Client: The target is a transcriptional regulator from Bacillales: MQNEQRTQLNVRLQKETLQKLDEIVEYYQENTKIGRIYKADVLADIIEKSYEVMKKQKSINARKF

The starting antibody Fv, numbered sequentially along each chain, is: VH: QVQLVQSGAEVKKPGASVKVSCKASGYDSASRSLNWMRQAPGQGLEWMGWIILENGNTTYADKFQGRVTFTLDTSISTAYMELSRLRSDDTAVYYCARFNIMQFNLEYWGQGTLVTVSS VL: DVVMTQSPLSLPVTLGQPASISCRSSQSLRLSRFSSFLHWYLQKPGQSPQLLIYLGYLRYSGVPDRFSGSGSGTDFTLKISRVEAEDVGVYYCMQSKTDPLTFGQGTKLEIK

Predicted complex (target, then binder):
Amino acid sequence: MQNEQRTQLNVRLQKETLQKLDEIVEYYQENTKIGRIYKADVLADIIEKSYEVMKKQKSINARKF
Amino acid sequence: QVQLVQSGAEVKKPGASVKVSCKASGYDSASRSLNWMRQAPGQGLEWMGWIILENGNTTYADKFQGRVTFTLDTSISTAYMELSRLRSDDTAVYYCARFNIMQFNLEYWGQGTLVTVSS
Amino acid sequence: DVVMTQSPLSLPVTLGQPASISCRSSQSLRLSRFSSFLHWYLQKPGQSPQLLIYLGYLRYSGVPDRFSGSGSGTDFTLKISRVEAEDVGVYYCMQSKTDPLTFGQGTKLEIK
Repeated sequence: MQNEQRTQLNVRLQKETLQKLDEIVEYYQENTKIGRIYKADVLADIIEKSYEVMKKQKSINARKF
Repeated sequence: QVQLVQSGAEVKKPGASVKVSCKASGYDSASRSLNWMRQAPGQGLEWMGWIILENGNTTYADKFQGRVTFTLDTSISTAYMELSRLRSDDTAVYYCARFNIMQFNLEYWGQGTLVTVSS
Repeated sequence: DVVMTQSPLSLPVTLGQPASISCRSSQSLRLSRFSSFLHWYLQKPGQSPQLLIYLGYLRYSGVPDRFSGSGSGTDFTLKISRVEAEDVGVYYCMQSKTDPLTFGQGTKLEIK
């Protein structure tokens, strides 16, 4: 088994933005059956989705062969 | 929201071509490509390829490469799929559907167009 | 190509009872810990497919909460907690990680 390596990220966000993150965590906790959901899980999911959108937008702009 | 309305059923002979239209109304900024699928009688869904709405770039599934062409007429919000050298096993319901790049799925579907190929 | 395998292919159920449909992919569809490039569709008799569940677990707008999706990686499940008459049709899983987009063979749900 391999240990996951994680790197710390420290940021300052508006209180309202952090409250939205808490609501998102609760939503996913209620809609998944995979154990405890943490803020880091939600942030990782948001980043992975946004990265895929970025790649698709870049592909949309690519020249056809 | 987007609605897709396809052209009517067609009956063709082997060796002919068919051109199916898919007219869009409404708007959704995440709806960035139009995909074509088909479903033979009593069978599952088969992806044929897609066309990018912004620039007309196409990708065709290997099985259809060389026989299928997708085009757009943006002046009337209509996409076309043309399949040539028809065979009896091309008999199917053909669907257009819009891919949502935020959900990564086929969100809006046309009603389908039956194409029958018989001698 | 990513091969999608559904089971069962035929699913007779009694009204009000639960139903469960399995979908397996030949490659991982993982996007994150709880999102996958896996979607569920229902094709009612005589209709085009309609989206039920996307990203493995999210209910599409207007879909009743008796439908739920779960699973990750290569193994996915759609559950209906209490089958209703309007649930009749063919259920498909679909992957959107790579082209070509591929669908499972379909599971025909019928009322006993």

Consultant: All structures and binding effects here are predictions from modelled interfaces, not measurements.

Client: In the first trial, is binding enhanced by heavy-chain N57Y with light-chain S35N?

Consultant: No, predicted binding is essentially unaltered, so the start remains the parent sequence, the best design so far. Heavy-chain Tyr57 trades target Ala62 and Lys64 for Ile60 and Arg63, while light-chain Asn35 keeps the hydrogen bond to target Asp45 and adds one to Tyr28. However, the pose shifts and other heavy-chain residues release target Ile60, which may cancel the gains.

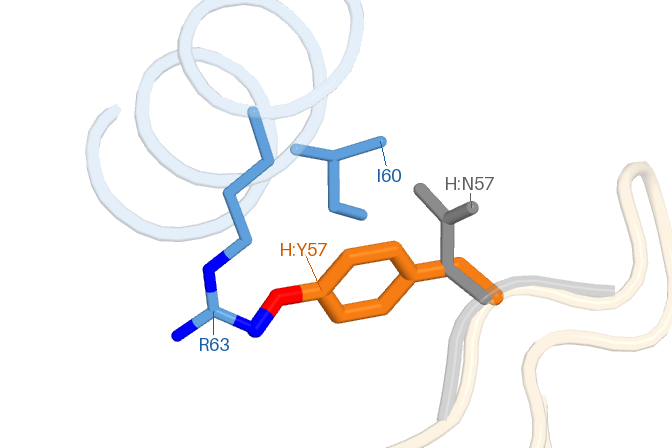
Heavy-chain N57Y near target Ile60 and Arg63, with the old binder laid onto the new pose, the old side chain gray, the new one orange and target residues blue. Dashes in these pictures mark polar contacts in a single prediction; the description keeps to bonds found in a majority of the models.

Client: Might you tell me if light-chain L31K with F34Y makes this a weaker binder?

Consultant: Yes, a far weaker one by prediction, so both are dropped. In the parent sequence, light-chain Leu31 rests against target Glu48 and Lys49, and Phe34 against a largely hydrophobic patch including target Tyr28, Ile37 and Val42. The variant cannot be placed reliably, so contacts cannot say whether the new charge or the new hydroxyl is responsible.

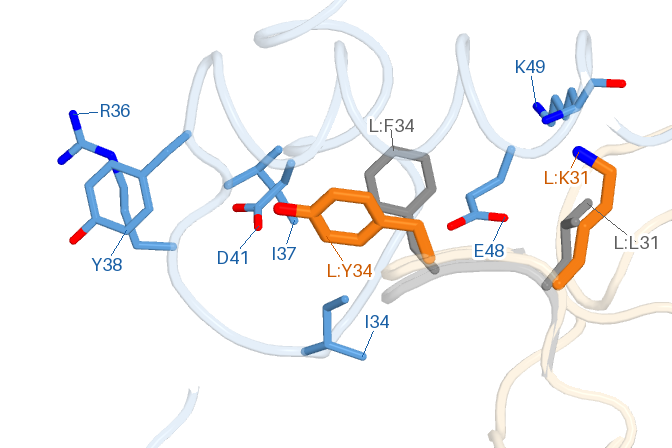
Light-chain L31K and F34Y laid onto the earlier pose, near target Ile37, Asp41, Glu48 and Lys49.

Client: What happens to binding with heavy-chain I101F and light-chain R33K?

Consultant: It is predicted to stay about level, and the parent sequence stands. Heavy-chain Phe101 still meets target Lys56 and also reaches Ile60. Light-chain Lys33 keeps the salt bridge to target Asp41 but lacks arginine's hydrogen bonds to the backbone of target Ile34 and Arg36. Some heavy-chain contacts also disappear, so gains and losses may balance.

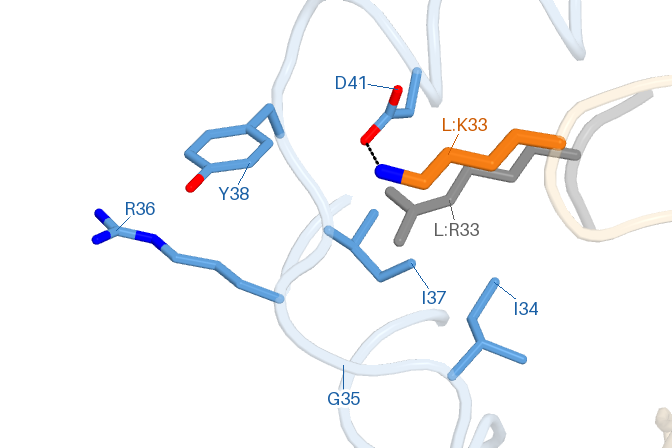
Light-chain R33K beside target Ile34, Arg36 and Asp41.

Client: Does the light-chain F34I variant hold the target more tightly?

Consultant: Seemingly yes, in the predictions, and it becomes the parent sequence. Isoleucine keeps phenylalanine's contacts with target Tyr28, Ile34, Val42 and Asp45, though not Ile37 and Asp41. Next door, light-chain Ser35 gains a hydrogen bond to target Lys49, while the heavy chain both gains and loses contacts. A smaller, branched hydrophobic side chain probably fits this patch more comfortably than a ring.

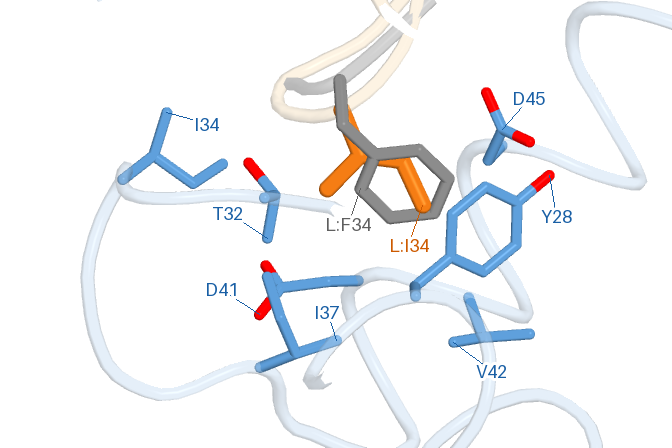
Light-chain F34I among target Tyr28, Ile34, Val42 and Asp45.

Client: Is the variant with heavy-chain F99Y and light-chain Y57F a stronger binder than the parent sequence?

Consultant: Yes, it is predicted to be stronger, and both mutations carry forward. Heavy-chain Phe99 only grazes target Lys56, whereas Tyr99 lies against it. Light-chain Phe57 meets target Tyr28, Asn31 and Thr32 just as tyrosine does, suggesting that the ring matters there and the hydroxyl is dispensable. Neither mutation can be credited separately.

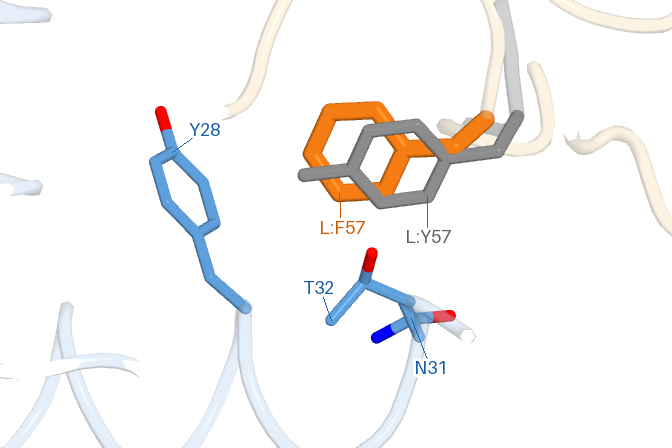
Light-chain Y57F beside target Tyr28, Asn31 and Thr32.

Client: Is binding enhanced by light-chain R33K on its own?

Consultant: No, predicted binding is diminished, so arginine stays. Lysine again pairs with target Asp41 but loses the backbone of target Ile34 and Arg36, and heavy-chain Tyr99 slips off target Lys56. Charge alone seems insufficient: arginine's broad guanidinium group can engage both the acid and the loop. Heavy-chain I101F may have masked this cost earlier, although the parent sequence also differed.

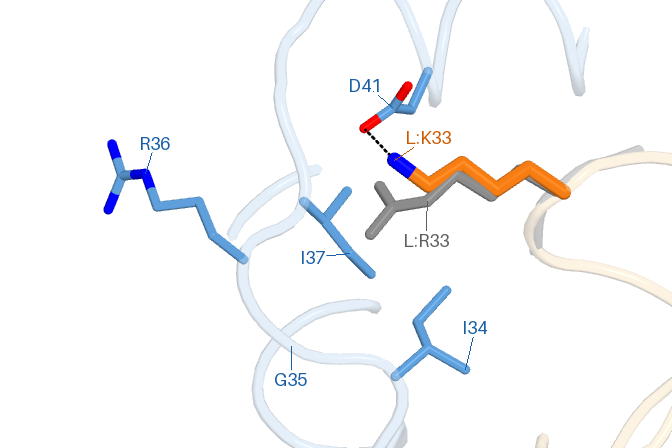
Light-chain R33K with target Ile34, Gly35, Arg36 and Asp41.

Client: I wonder whether heavy-chain F104Y with light-chain S35Y makes a weaker binder.

Consultant: Yes, it is computed to be much weaker, and neither is kept. In the parent sequence, heavy-chain Phe104 lies along the target helix at Lys49, Glu52, Val53 and Lys56, and light-chain Ser35 hydrogen-bonds to target Asp45. Either tyrosine might crowd its site, but without a dependable model of the complex that remains a guess.

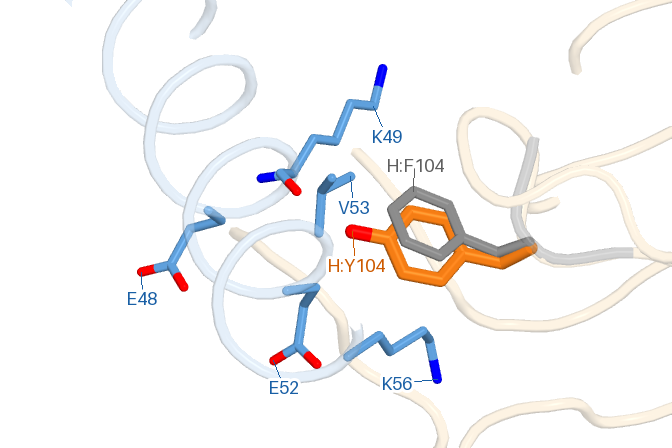
Heavy-chain F104Y laid onto the earlier pose, near target Lys49, Glu52, Val53 and Lys56.

Client: What happens when the binder carries heavy-chain R32G and light-chain L31G?

Consultant: Binding is expected to deteriorate, so the parent sequence stays. Heavy-chain Gly32 loses arginine's hydrogen bond to target Gln57 and its contact with Ile60. Light-chain Gly31 merely brushes target Glu48, where leucine covers both Glu48 and Lys49. Glycine removes contact surface and can loosen a loop, which could matter at either site.

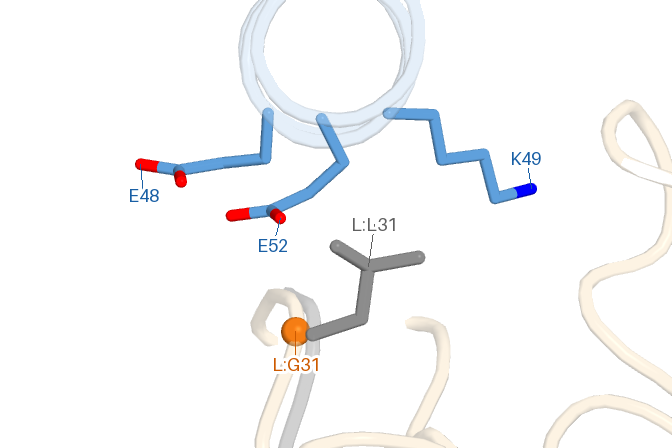
Light-chain L31G near target Glu48, Lys49 and Glu52.

Client: Does the heavy-chain F104D variant hold on more tightly?

Consultant: Seemingly not; its predicted grip loosens greatly, and phenylalanine is retained. Aspartate forms a salt bridge with target Lys56 but gives up the ring's contacts with Lys49, Glu52 and Val53. Heavy-chain Tyr99 and Ile101 also lose target Lys56. Although this helix is rich in charges, it apparently prefers a ring across its valine and the hydrocarbon stems of its charged residues.

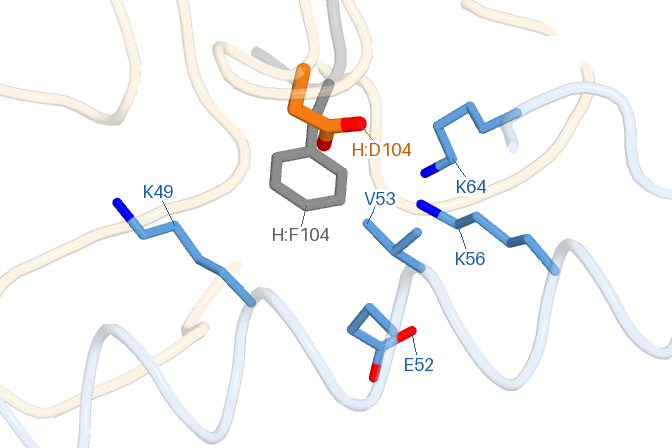
Heavy-chain F104D beside target Lys49, Glu52, Val53 and Lys56.

Client: Is the variant with heavy-chain I52S and M102Y stronger than the parent sequence?

Consultant: Yes, stronger as modelled, and it becomes the parent sequence. Heavy-chain Ser52 keeps isoleucine's contact with target Ile60 and adds a hydrogen bond to its backbone. Heavy-chain Ser33, Trp50 and Glu54 now touch that residue too, perhaps because serine leaves room. Heavy-chain Tyr102 settles against target Val53, which methionine hardly reaches. Some contacts elsewhere are lost, and either mutation could supply the net gain.

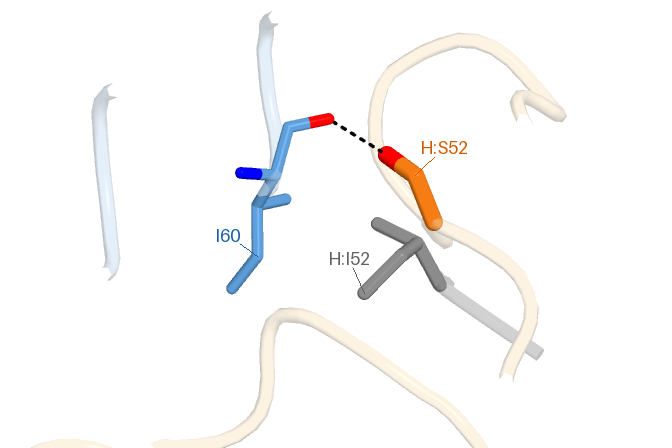
Heavy-chain I52S beside target Ile60.

Client: Is binding enhanced by light-chain R33A?

Consultant: No, it is diminished in the predictions, and the mutation is discarded. Alanine only skims target Asp41, losing both the salt bridge and the hydrogen bonds to the backbone of target Ile34 and Arg36. New contacts elsewhere apparently fail to compensate. As with lysine, the result suggests that this site needs arginine's reach and hydrogen-bond donors.

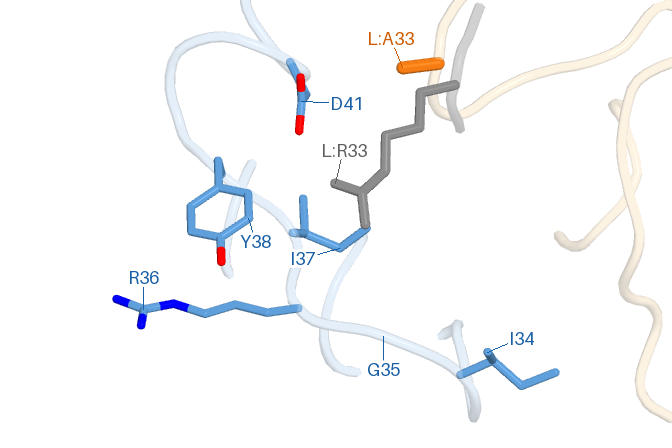
Light-chain R33A near target Ile34, Arg36 and Asp41.

Client: Could you tell me if heavy-chain S52L with F104V weakens the binder?

Consultant: Yes, it is predicted to be far weaker, so the parent sequence stands. No trustworthy pose emerges, leaving the cause uncertain. Heavy-chain Leu52 lacks serine's hydroxyl for bonding to the backbone of target Ile60, and heavy-chain Val104 may be too short to span target Lys49, Glu52 and Val53 as phenylalanine does.

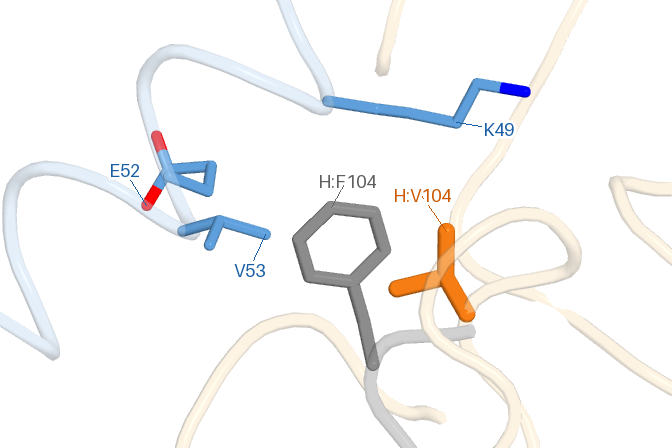
Heavy-chain F104V laid onto the earlier pose, near target Lys49, Glu52 and Val53.

Client: What happens to binding with heavy-chain T58Y and light-chain I34R?

Consultant: Predicted binding deteriorates sharply, and neither carries forward. Light-chain Arg34 gains a salt bridge to target Asp41 and a hydrogen bond to the Arg36 backbone, but abandons isoleucine's contacts with Tyr28, Val42 and Asp45. Light-chain Arg33 ends up near the like charge of target Arg6. Heavy-chain Tyr58 loses threonine's faint touch on target Lys64, and the heavy chain's hold on target Ile60 frays. Lost hydrophobic contact plausibly contributes, though the mutations are not separated.

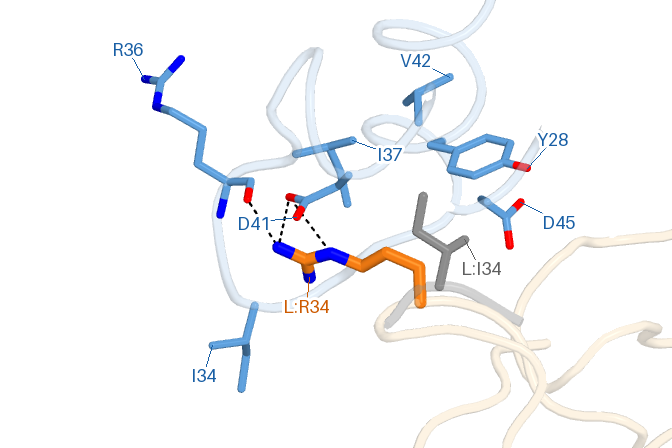
Light-chain I34R among target Tyr28, Arg36, Ile37, Asp41 and Val42.

Client: Is heavy-chain T58N with light-chain L31R stronger than the parent sequence?

Consultant: No, far weaker by prediction, and both are set aside. Heavy-chain Asn58 has the same marginal contact with target Lys64 as threonine. Light-chain Arg31 keeps leucine's contacts with target Glu48 and Lys49 and even adds a salt bridge to Asp45. The contacts do not explain the loss.

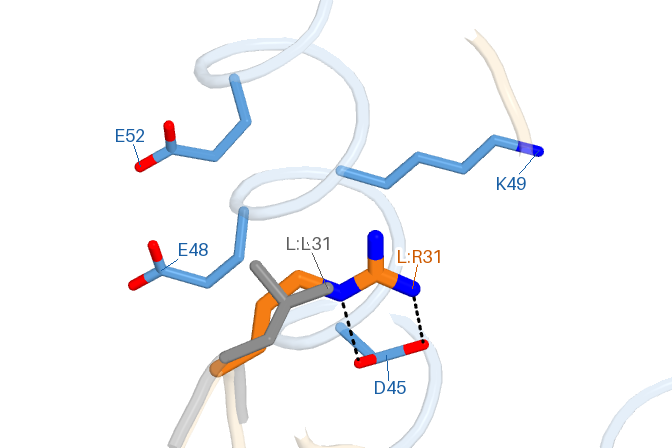
Light-chain L31R beside target Asp45, Glu48 and Lys49.

Client: Is binding enhanced by light-chain L31Y?

Consultant: No, computed binding is greatly diminished, so leucine stays. Tyrosine touches the same target residues, Glu48 and Lys49, and the heavy chain gains hydrogen bonds to target Gln57 and Lys49, so again the contacts offer no explanation. Since glycine, lysine and arginine here also appear in losing variants, leucine's size and nonpolar character may both matter.

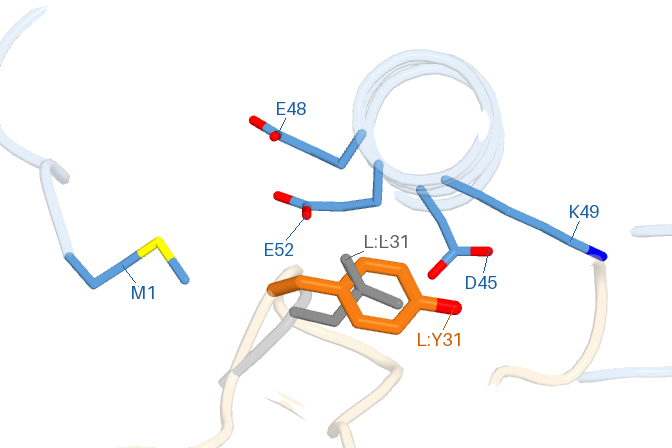
Light-chain L31Y near target Asp45, Glu48, Lys49 and Glu52.

Client: Which design ranks highest overall?

Consultant: The one with heavy-chain I52S, F99Y and M102Y and light-chain F34I and Y57F, predicted to bind far better than the start: VH: QVQLVQSGAEVKKPGASVKVSCKASGYDSASRSLNWMRQAPGQGLEWMGWISLENGNTTYADKFQGRVTFTLDTSISTAYMELSRLRSDDTAVYYCARYNIYQFNLEYWGQGTLVTVSS VL: DVVMTQSPLSLPVTLGQPASISCRSSQSLRLSRISSFLHWYLQKPGQSPQLLIYLGFLRYSGVPDRFSGSGSGTDFTLKISRVEAEDVGVYYCMQSKTDPLTFGQGTKLEIK

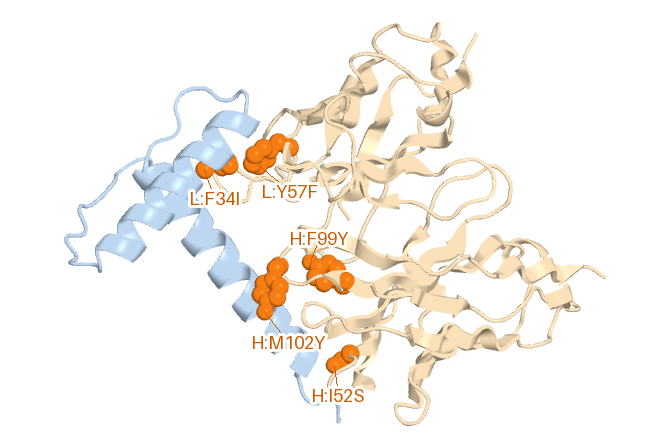
The final complex, with the target pale blue, the binder pale orange and side chains that differ from the start as orange spheres.

Client: What does this target want from a binder?

Consultant: On the light chain, the predictions favor Arg33 to link target Asp41 with the nearby loop backbone, compact hydrophobic Ile34 against target Tyr28, Ile37 and Val42, and Leu31 across target Glu48 and Lys49. Light-chain Ser32 and Ser35 supply hydrogen bonds to target Asp45.

On the heavy chain, they favor Phe104 along the target helix, Tyr99 and Tyr102 against target Lys56 and Val53, and small, polar Ser52 at target Ile60. Those tyrosines and that serine, like light-chain Phe57, are supported only by paired mutations.

They disfavor lysine or alanine at light-chain 33, tyrosine at light-chain 31, and trading hydrophobic side chains for charged ones at light-chain 31 and 34 or heavy-chain 104, although only the last such trade is tested alone. Each of those positions can form a new salt bridge, yet the variants that do so are predicted to bind far worse.